Reshaping an antibody interface with acylphosphatase

The starting design is an antibody Fv that sits across a helix and several loops of acylphosphatase from Pyrobaculum aerophilum. Every structure and effect here comes from comparing computer predictions, with nothing measured in the lab.

Target sequence: MEMARAHVFIRGKVQGVFFRQSMKEVAMRNGVKGWVRNRSDGKTVEAVLEGPRDAVMKVLEWARIGPPGARVEDIEVQWEEYKGEFKDFKILPTV

Starting design: VH: QVQLVQSGGGVVQPRRSLRLSCAASGFTFSDYNMHWVRQAPGKGLEWVAVILPKYGFTYYADSVKGRFTVSRDNSKNTLYLQMNSLRAEDTSVYYCARGDDDSSSSDYLGYYFDTWGQGTLVTVSS VL: QPVLTQPPSASGSPGQRVTISCSGSSSNIGLFGVNWYQQLPGTAPKLLIYSNNKRPSGVPDRFSGSKSGTSASLAISGLQSEDEAVYYCAAPDISLNDADVFGGGTKLTVL

A model of the two together, with the target as the first chain:
Amino acid sequence: MEMARAHVFIRGKVQGVFFRQSMKEVAMRNGVKGWVRNRSDGKTVEAVLEGPRDAVMKVLEWARIGPPGARVEDIEVQWEEYKGEFKDFKILPTV
Amino acid sequence: QVQLVQSGGGVVQPRRSLRLSCAASGFTFSDYNMHWVRQAPGKGLEWVAVILPKYGFTYYADSVKGRFTVSRDNSKNTLYLQMNSLRAEDTSVYYCARGDDDSSSSDYLGYYFDTWGQGTLVTVSS
Amino acid sequence: QPVLTQPPSASGSPGQRVTISCSGSSSNIGLFGVNWYQQLPGTAPKLLIYSNNKRPSGVPDRFSGSKSGTSASLAISGLQSEDEAVYYCAAPDISLNDADVFGGGTKLTVL
């Protein structure tokens, strides 16, 4: 099983639409760990996703659409070395 | 004409349960986030819950979490609120409200409630 | 305790202009559009203004909204007796996981 880590920036109409909460649900259902947060620019959701590569890809596929009301204009994915550092998936404070 | 028609309210004793219904017409119900908002007598509005279409994602205000369950039946165009372990402070008029859908506009400023049901009174008293 | 702050009451005479303020924070009004709801006595709320300053179809142009920073204002010009209602401001709040937050409401009396 290949493990992966993705640092992700999702831009568009992605704040105020339950995006972070929905991503947490999708991540948990796929066994993906890490975190998600809003950026203070009002238009960016940032996440780190760790888990089996196919599970991380499923979360990213969902993120291209997002929940109703979202309009995802861009996703930037930075693949990183897997660290195995997370025990769960958390929503972090806005930065 | 977009319409939300509510039913199911009444007077109940504390720790009992009640189920509210909200029947939708005039729009594609299965595409929309649906919300519950309540108003205690003589008080302001309080957001209660939302249910998203498709995947059954639901989110709740802390004041009702673990006691209330929002659900929907897209084949009947109907939204529900199951209220368990009712308390006196749950006494309110409960409104269903329509939120965002998949066809949201390019303006990025957050959601609003463009259609409200007529309200259903729930009174919790001993 | 409402998350957004509104004066509890306002008043004006027919034909006059009144404004209703709404104060929030960087987690709500500072990031999102402000919505205003009108609640006539004994009825459900009705969307009056959305996204700070936009009017739904059927809302007269004498109702207008604005936002500056974390504060918003509803203005009603040419005041009429049927404008007597409670007015609520609202916005999503990121600190409450995108839940909507409301002001406490402003009861407008037409003298």

Numbering is sequential within each chain. Heavy-chain H35, W47, V50, Y59 and Y111 gather around target F18, while heavy-chain N33, L52 and P53 meet target P68. CDR-H2 lies along the helix, CDR-H3 reaches target K13 and G69, and the light chain covers much of target Q15 to Q21. Each variant is built on the template, the best design so far.

What does heavy-chain S104Y do alongside light-chain N97S? The serine rests on target G69, and the asparagine's backbone hydrogen-bonds to target Q21. The pair is predicted to weaken binding sharply. No reliable pose emerges, so contacts cannot say which mutation is responsible.

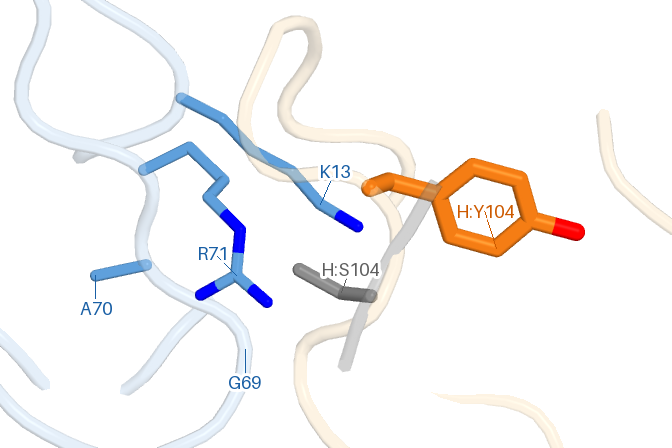
Heavy-chain S104Y is overlaid on the template's pose near target K13, G69 and R71, with the old side chain gray, the new one orange and target residues blue. Throughout, dashed lines are the polar contacts of just the one model drawn; the text follows the consensus of the predictions, so the two can differ.

How about light-chain L31V/D98E? L31 only grazes the target, whereas D98 hydrogen-bonds to the backbone of target V17 and F18 and forms a salt bridge with target R20. Predicted binding falls steeply, and the pose is uncertain. Glutamate keeps the charge but may be too long for this site, although its effect is not isolated.

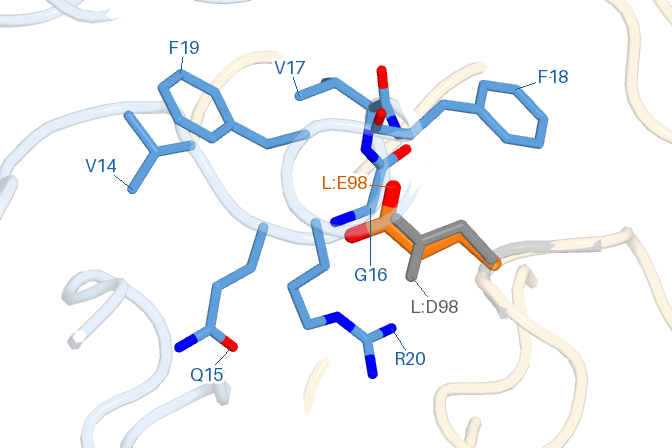
Light-chain D98E is overlaid on the template's pose beside target V14 through R20.

What happens with heavy-chain D101S and light-chain N97D? The original residues make backbone hydrogen bonds to target G69 and Q21, respectively. This variant is predicted to strengthen binding and becomes the template. Both bonds survive, while heavy-chain S106 meets target R71 and heavy-chain Y108 gains a hydrogen bond to target K13. The benefit may come from CDR-H3 settling differently.

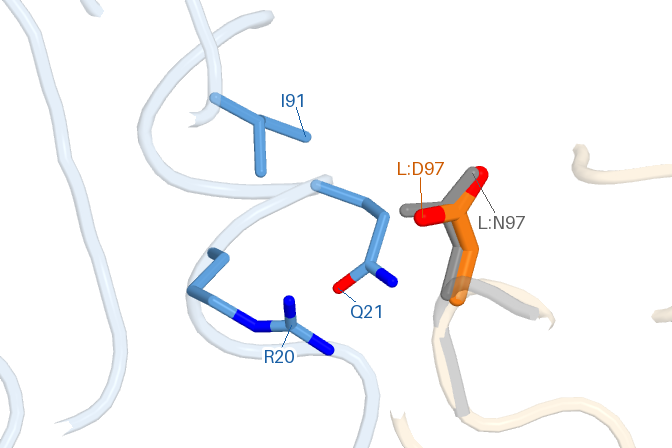
Light-chain N97D is shown with target R20, Q21 and I91.

What about heavy-chain Y111E with light-chain I94S? The tyrosine lies against target G16 and F18, and the isoleucine against target T94. Binding is predicted to weaken. The serine keeps a backbone hydrogen bond to target R20 but loses T94, and the glutamate hardly reaches the tyrosine's partners. Lost nonpolar packing is a plausible cause.

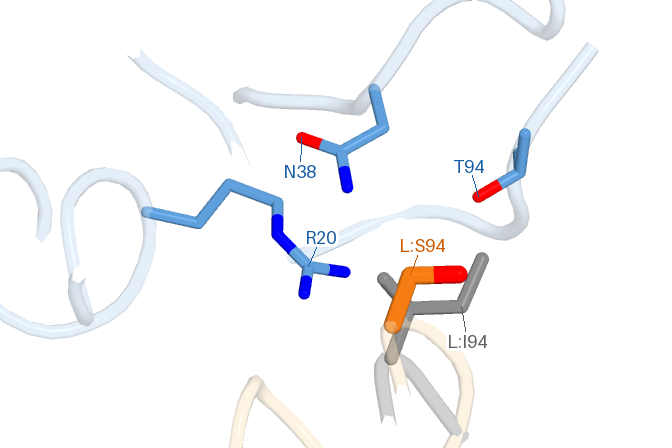
Light-chain I94S is shown with target R20, N38 and T94.

How does heavy-chain Y108S fare? It removes a ring that leans on target K13 and hydrogen-bonds to it. Predicted binding strengthens, and the mutation joins the template. The serine bonds to that lysine through its backbone, while a few other CDR-H3 contacts disappear. A smaller residue may let the loop sit more comfortably, though the contacts do not establish why.

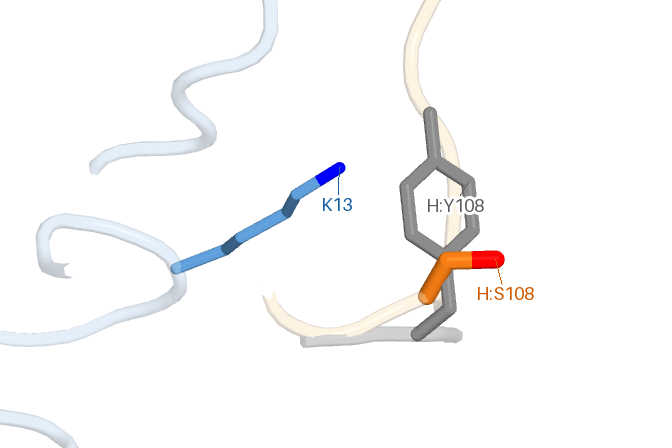
Heavy-chain Y108S appears beside target K13.

What follows from heavy-chain F57Y/Y59T? F57 lies along target S22, E25, V26 and R29, while Y59 touches target F18 and hydrogen-bonds to target Q21 and S22. The model predicts much weaker binding. The threonine loses those bonds, and the new tyrosine shifts toward target F18 and Q21, apparently filling the vacancy at the expense of its place on the helix.

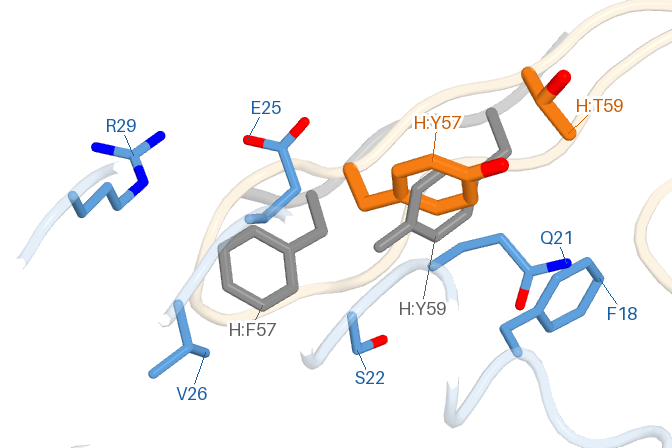
Heavy-chain F57Y/Y59T is shown with target F18, Q21, S22, E25, V26 and R29.

Does heavy-chain D100N change anything? The aspartate sits against target P68 and G69. Its neutral counterpart is predicted to weaken binding. Both contacts persist, so local packing offers no explanation, although light-chain D98 loses a hydrogen bond to the backbone of target G16.

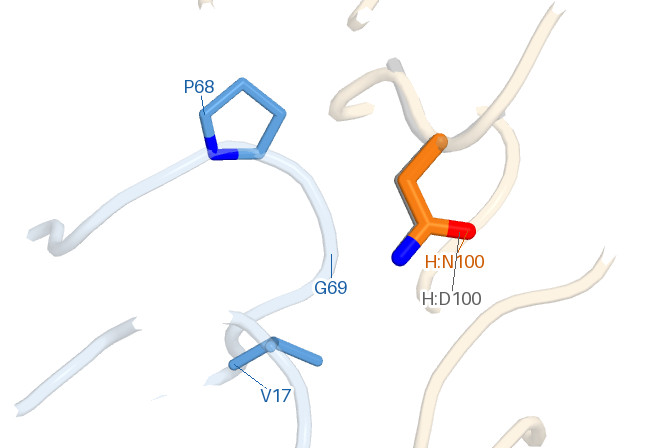
Heavy-chain D100N is shown with target V17, P68 and G69.

And heavy-chain D100P/D102S? Both aspartates touch target P68, and the first also meets target G69. Together the mutations are predicted to strengthen binding, and both are carried forward. Their contacts remain, heavy-chain Y55 reaches target W62, and the backbone bond to target K13 passes from heavy-chain S108 to D107. Proline may steady a useful loop shape, but the serine could contribute too.

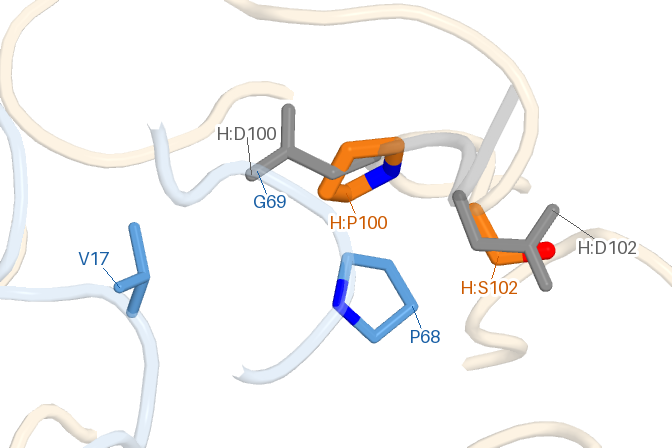
Heavy-chain D100P/D102S appears near target V17, P68 and G69.

What if heavy-chain L52V accompanies the light-chain reversion D97N? The leucine contacts target P68, and the aspartate target Q21. A large loss of binding is predicted. Both replacements keep the same partners, leaving the drop unexplained by contacts.

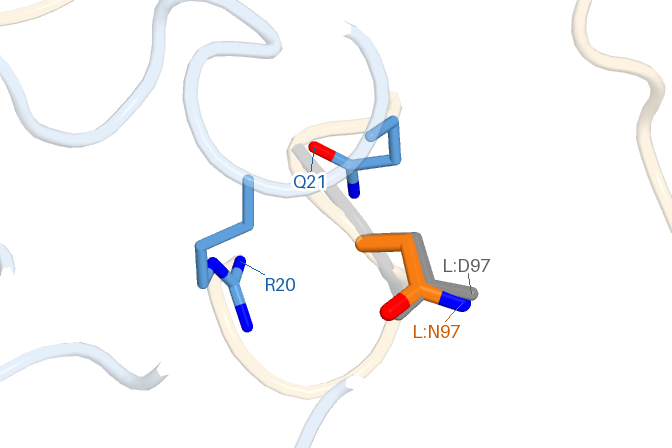
Light-chain D97N is shown with target R20 and Q21.

Where does heavy-chain P100D/S101Q lead? The proline rests on target P68 and G69, which the serine only brushes. Modelled binding weakens. Those contacts look much the same, but heavy-chain D107 and L109 let go of target K13. This fits a role for proline in shaping the loop, without ruling out a cost from glutamine.

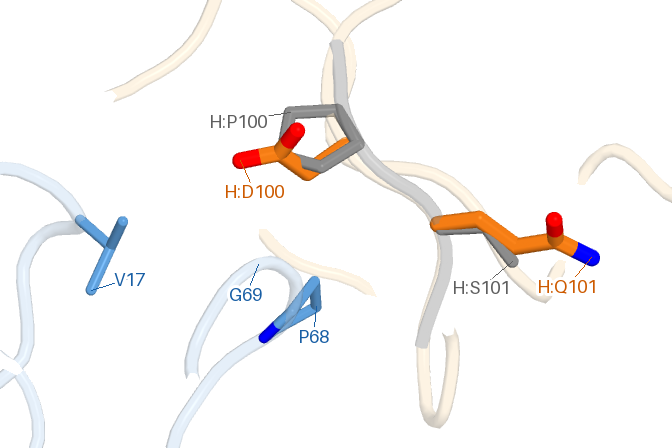
Heavy-chain P100D/S101Q is shown with target V17, P68 and G69.

What comes of heavy-chain H35Y/S101H? In the template, H35 makes only slight contact with target F18, as S101 does with target P68 and G69. The variant is predicted to weaken binding greatly. Neither larger residue gains contact, and heavy-chain N33 and P100 lose target P68. The extra bulk may displace neighbors, at a cost that new hydrogen bonds from heavy-chain Y111 do not offset.

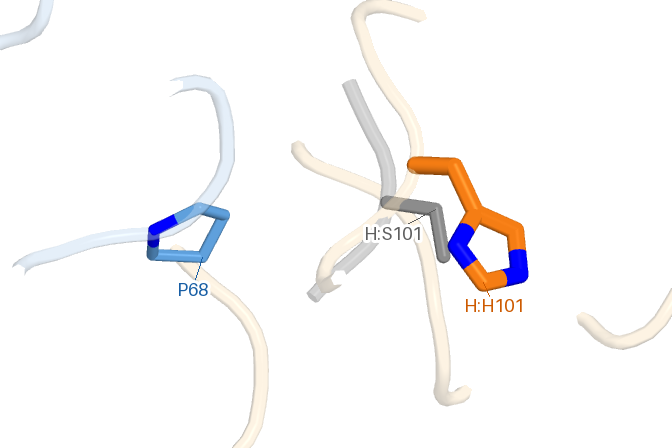
Heavy-chain S101H appears near target P68.

How do heavy-chain P53F and light-chain L31S behave? The proline meets target P68, and the leucine skims target G42. Predicted binding is far weaker. Phenylalanine still touches P68, but the serine has no stable partner, and heavy-chain S102 and S106 lose target P68 and G69. A large ring may crowd this part of the interface.

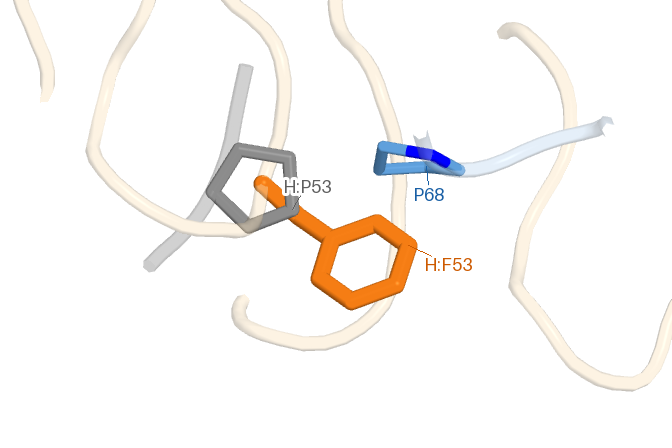
Heavy-chain P53F is shown with target P68.

What does heavy-chain Y59S do alone? The tyrosine combines packing against target F18 and Q21 with hydrogen bonds to target Q21 and S22. Replacing it is predicted to weaken binding severely. Serine scarcely reaches F18, and heavy-chain F57 moves from the helix toward that residue. As with threonine, a short hydroxyl side chain seems unable to supply the ring's surface and reach.

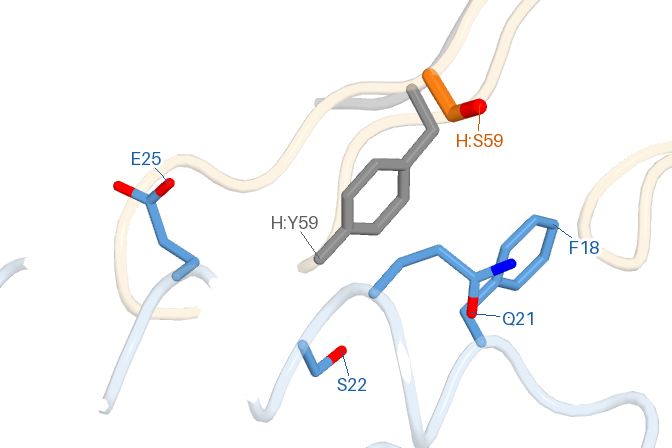
Heavy-chain Y59S is shown with target F18, Q21, S22 and E25.

And light-chain D97N by itself? The aspartate touches target Q21 and bonds to it through its backbone. Predicted binding is essentially unchanged, so the template stays. Asparagine makes the same contacts, suggesting that charge matters little here. This points to heavy-chain L52V as the likely source of the loss when the two were paired.

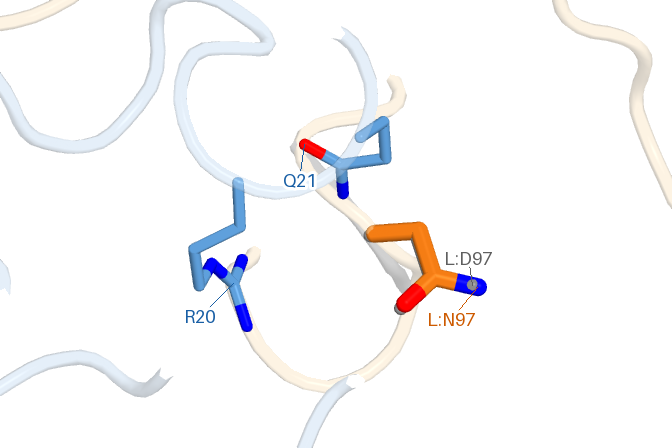
Light-chain D97N appears beside target R20 and Q21.

What about heavy-chain S101F with light-chain D97T? The serine sits at the edge of target P68 and G69, while the aspartate engages target Q21. Binding is predicted to weaken substantially. Threonine loses the backbone bond, phenylalanine adds no real packing, and heavy-chain P100 slips off target P68. Either the branched threonine or the bulky ring could be responsible.

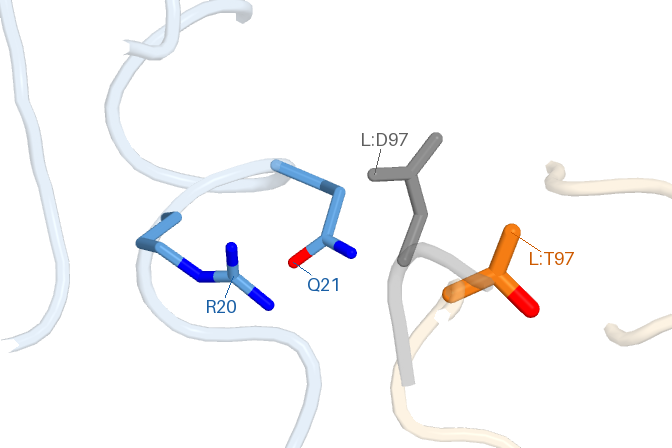
Light-chain D97T is shown with target R20 and Q21.

What is the effect of heavy-chain Y111V? The tyrosine covers target G16 and F18. The swap is predicted to weaken binding. Valine only grazes target G16 and V17, and heavy-chain W47 also loses target F18. Hydrophobic character without the ring's reach appears insufficient.

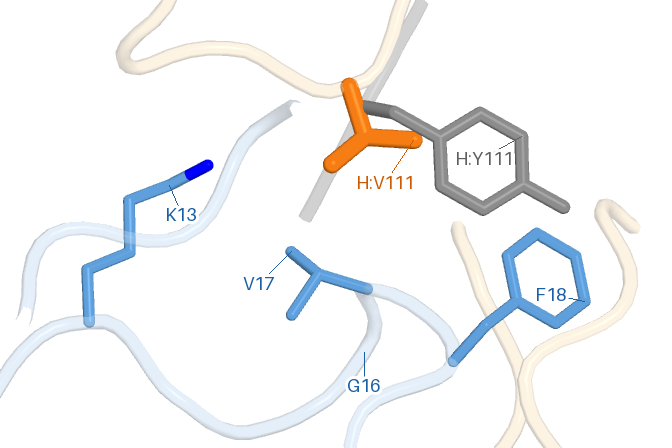
Heavy-chain Y111V is shown with target K13, G16, V17 and F18.

How does heavy-chain S105M/Y111A compare? The serine lightly touches target R71, and the tyrosine lies on target G16 and F18. Computed binding drops sharply. Methionine finds no lasting contact, and alanine leaves F18 altogether. The missing ring probably contributes, given the other substitutions there, but methionine may add to the loss.

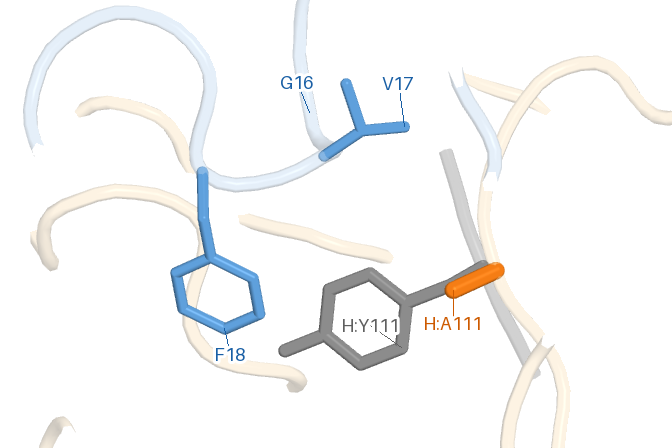
Heavy-chain Y111A appears with target G16, V17 and F18.

The best design overall carries heavy-chain D100P/D101S/D102S/Y108S and light-chain N97D. It is predicted to bind far more strongly than the starting design, with a confidently modelled interface.

Final design: VH: QVQLVQSGGGVVQPRRSLRLSCAASGFTFSDYNMHWVRQAPGKGLEWVAVILPKYGFTYYADSVKGRFTVSRDNSKNTLYLQMNSLRAEDTSVYYCARGPSSSSSSDSLGYYFDTWGQGTLVTVSS VL: QPVLTQPPSASGSPGQRVTISCSGSSSNIGLFGVNWYQQLPGTAPKLLIYSNNKRPSGVPDRFSGSKSGTSASLAISGLQSEDEAVYYCAAPDISLDDADVFGGGTKLTVL

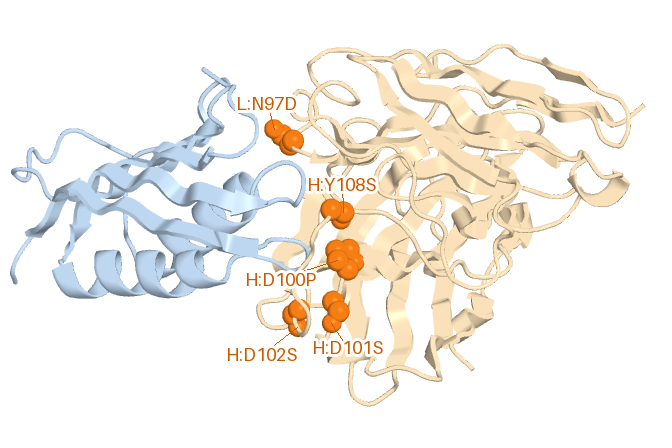
The final complex shows the target in pale blue and the binder in pale orange, with side chains that differ from the start as orange spheres.

Against this target, the predictions favor an aromatic core: heavy-chain Y59 and Y111 around target F18, supported by heavy-chain W47 and V50, with heavy-chain F57 along the helix. They also favor keeping heavy-chain L52 and P53 against target P68, and the short, acidic light-chain D98 beside target R20, though that evidence comes from paired mutations. Light-chain position 97 accepts aspartate or asparagine. In heavy-chain CDR-H3, the preferred combination is proline at 100 with small serines at 101, 102 and 108. The changes to avoid are shrinking either core tyrosine and, less certainly, adding bulk near target P68.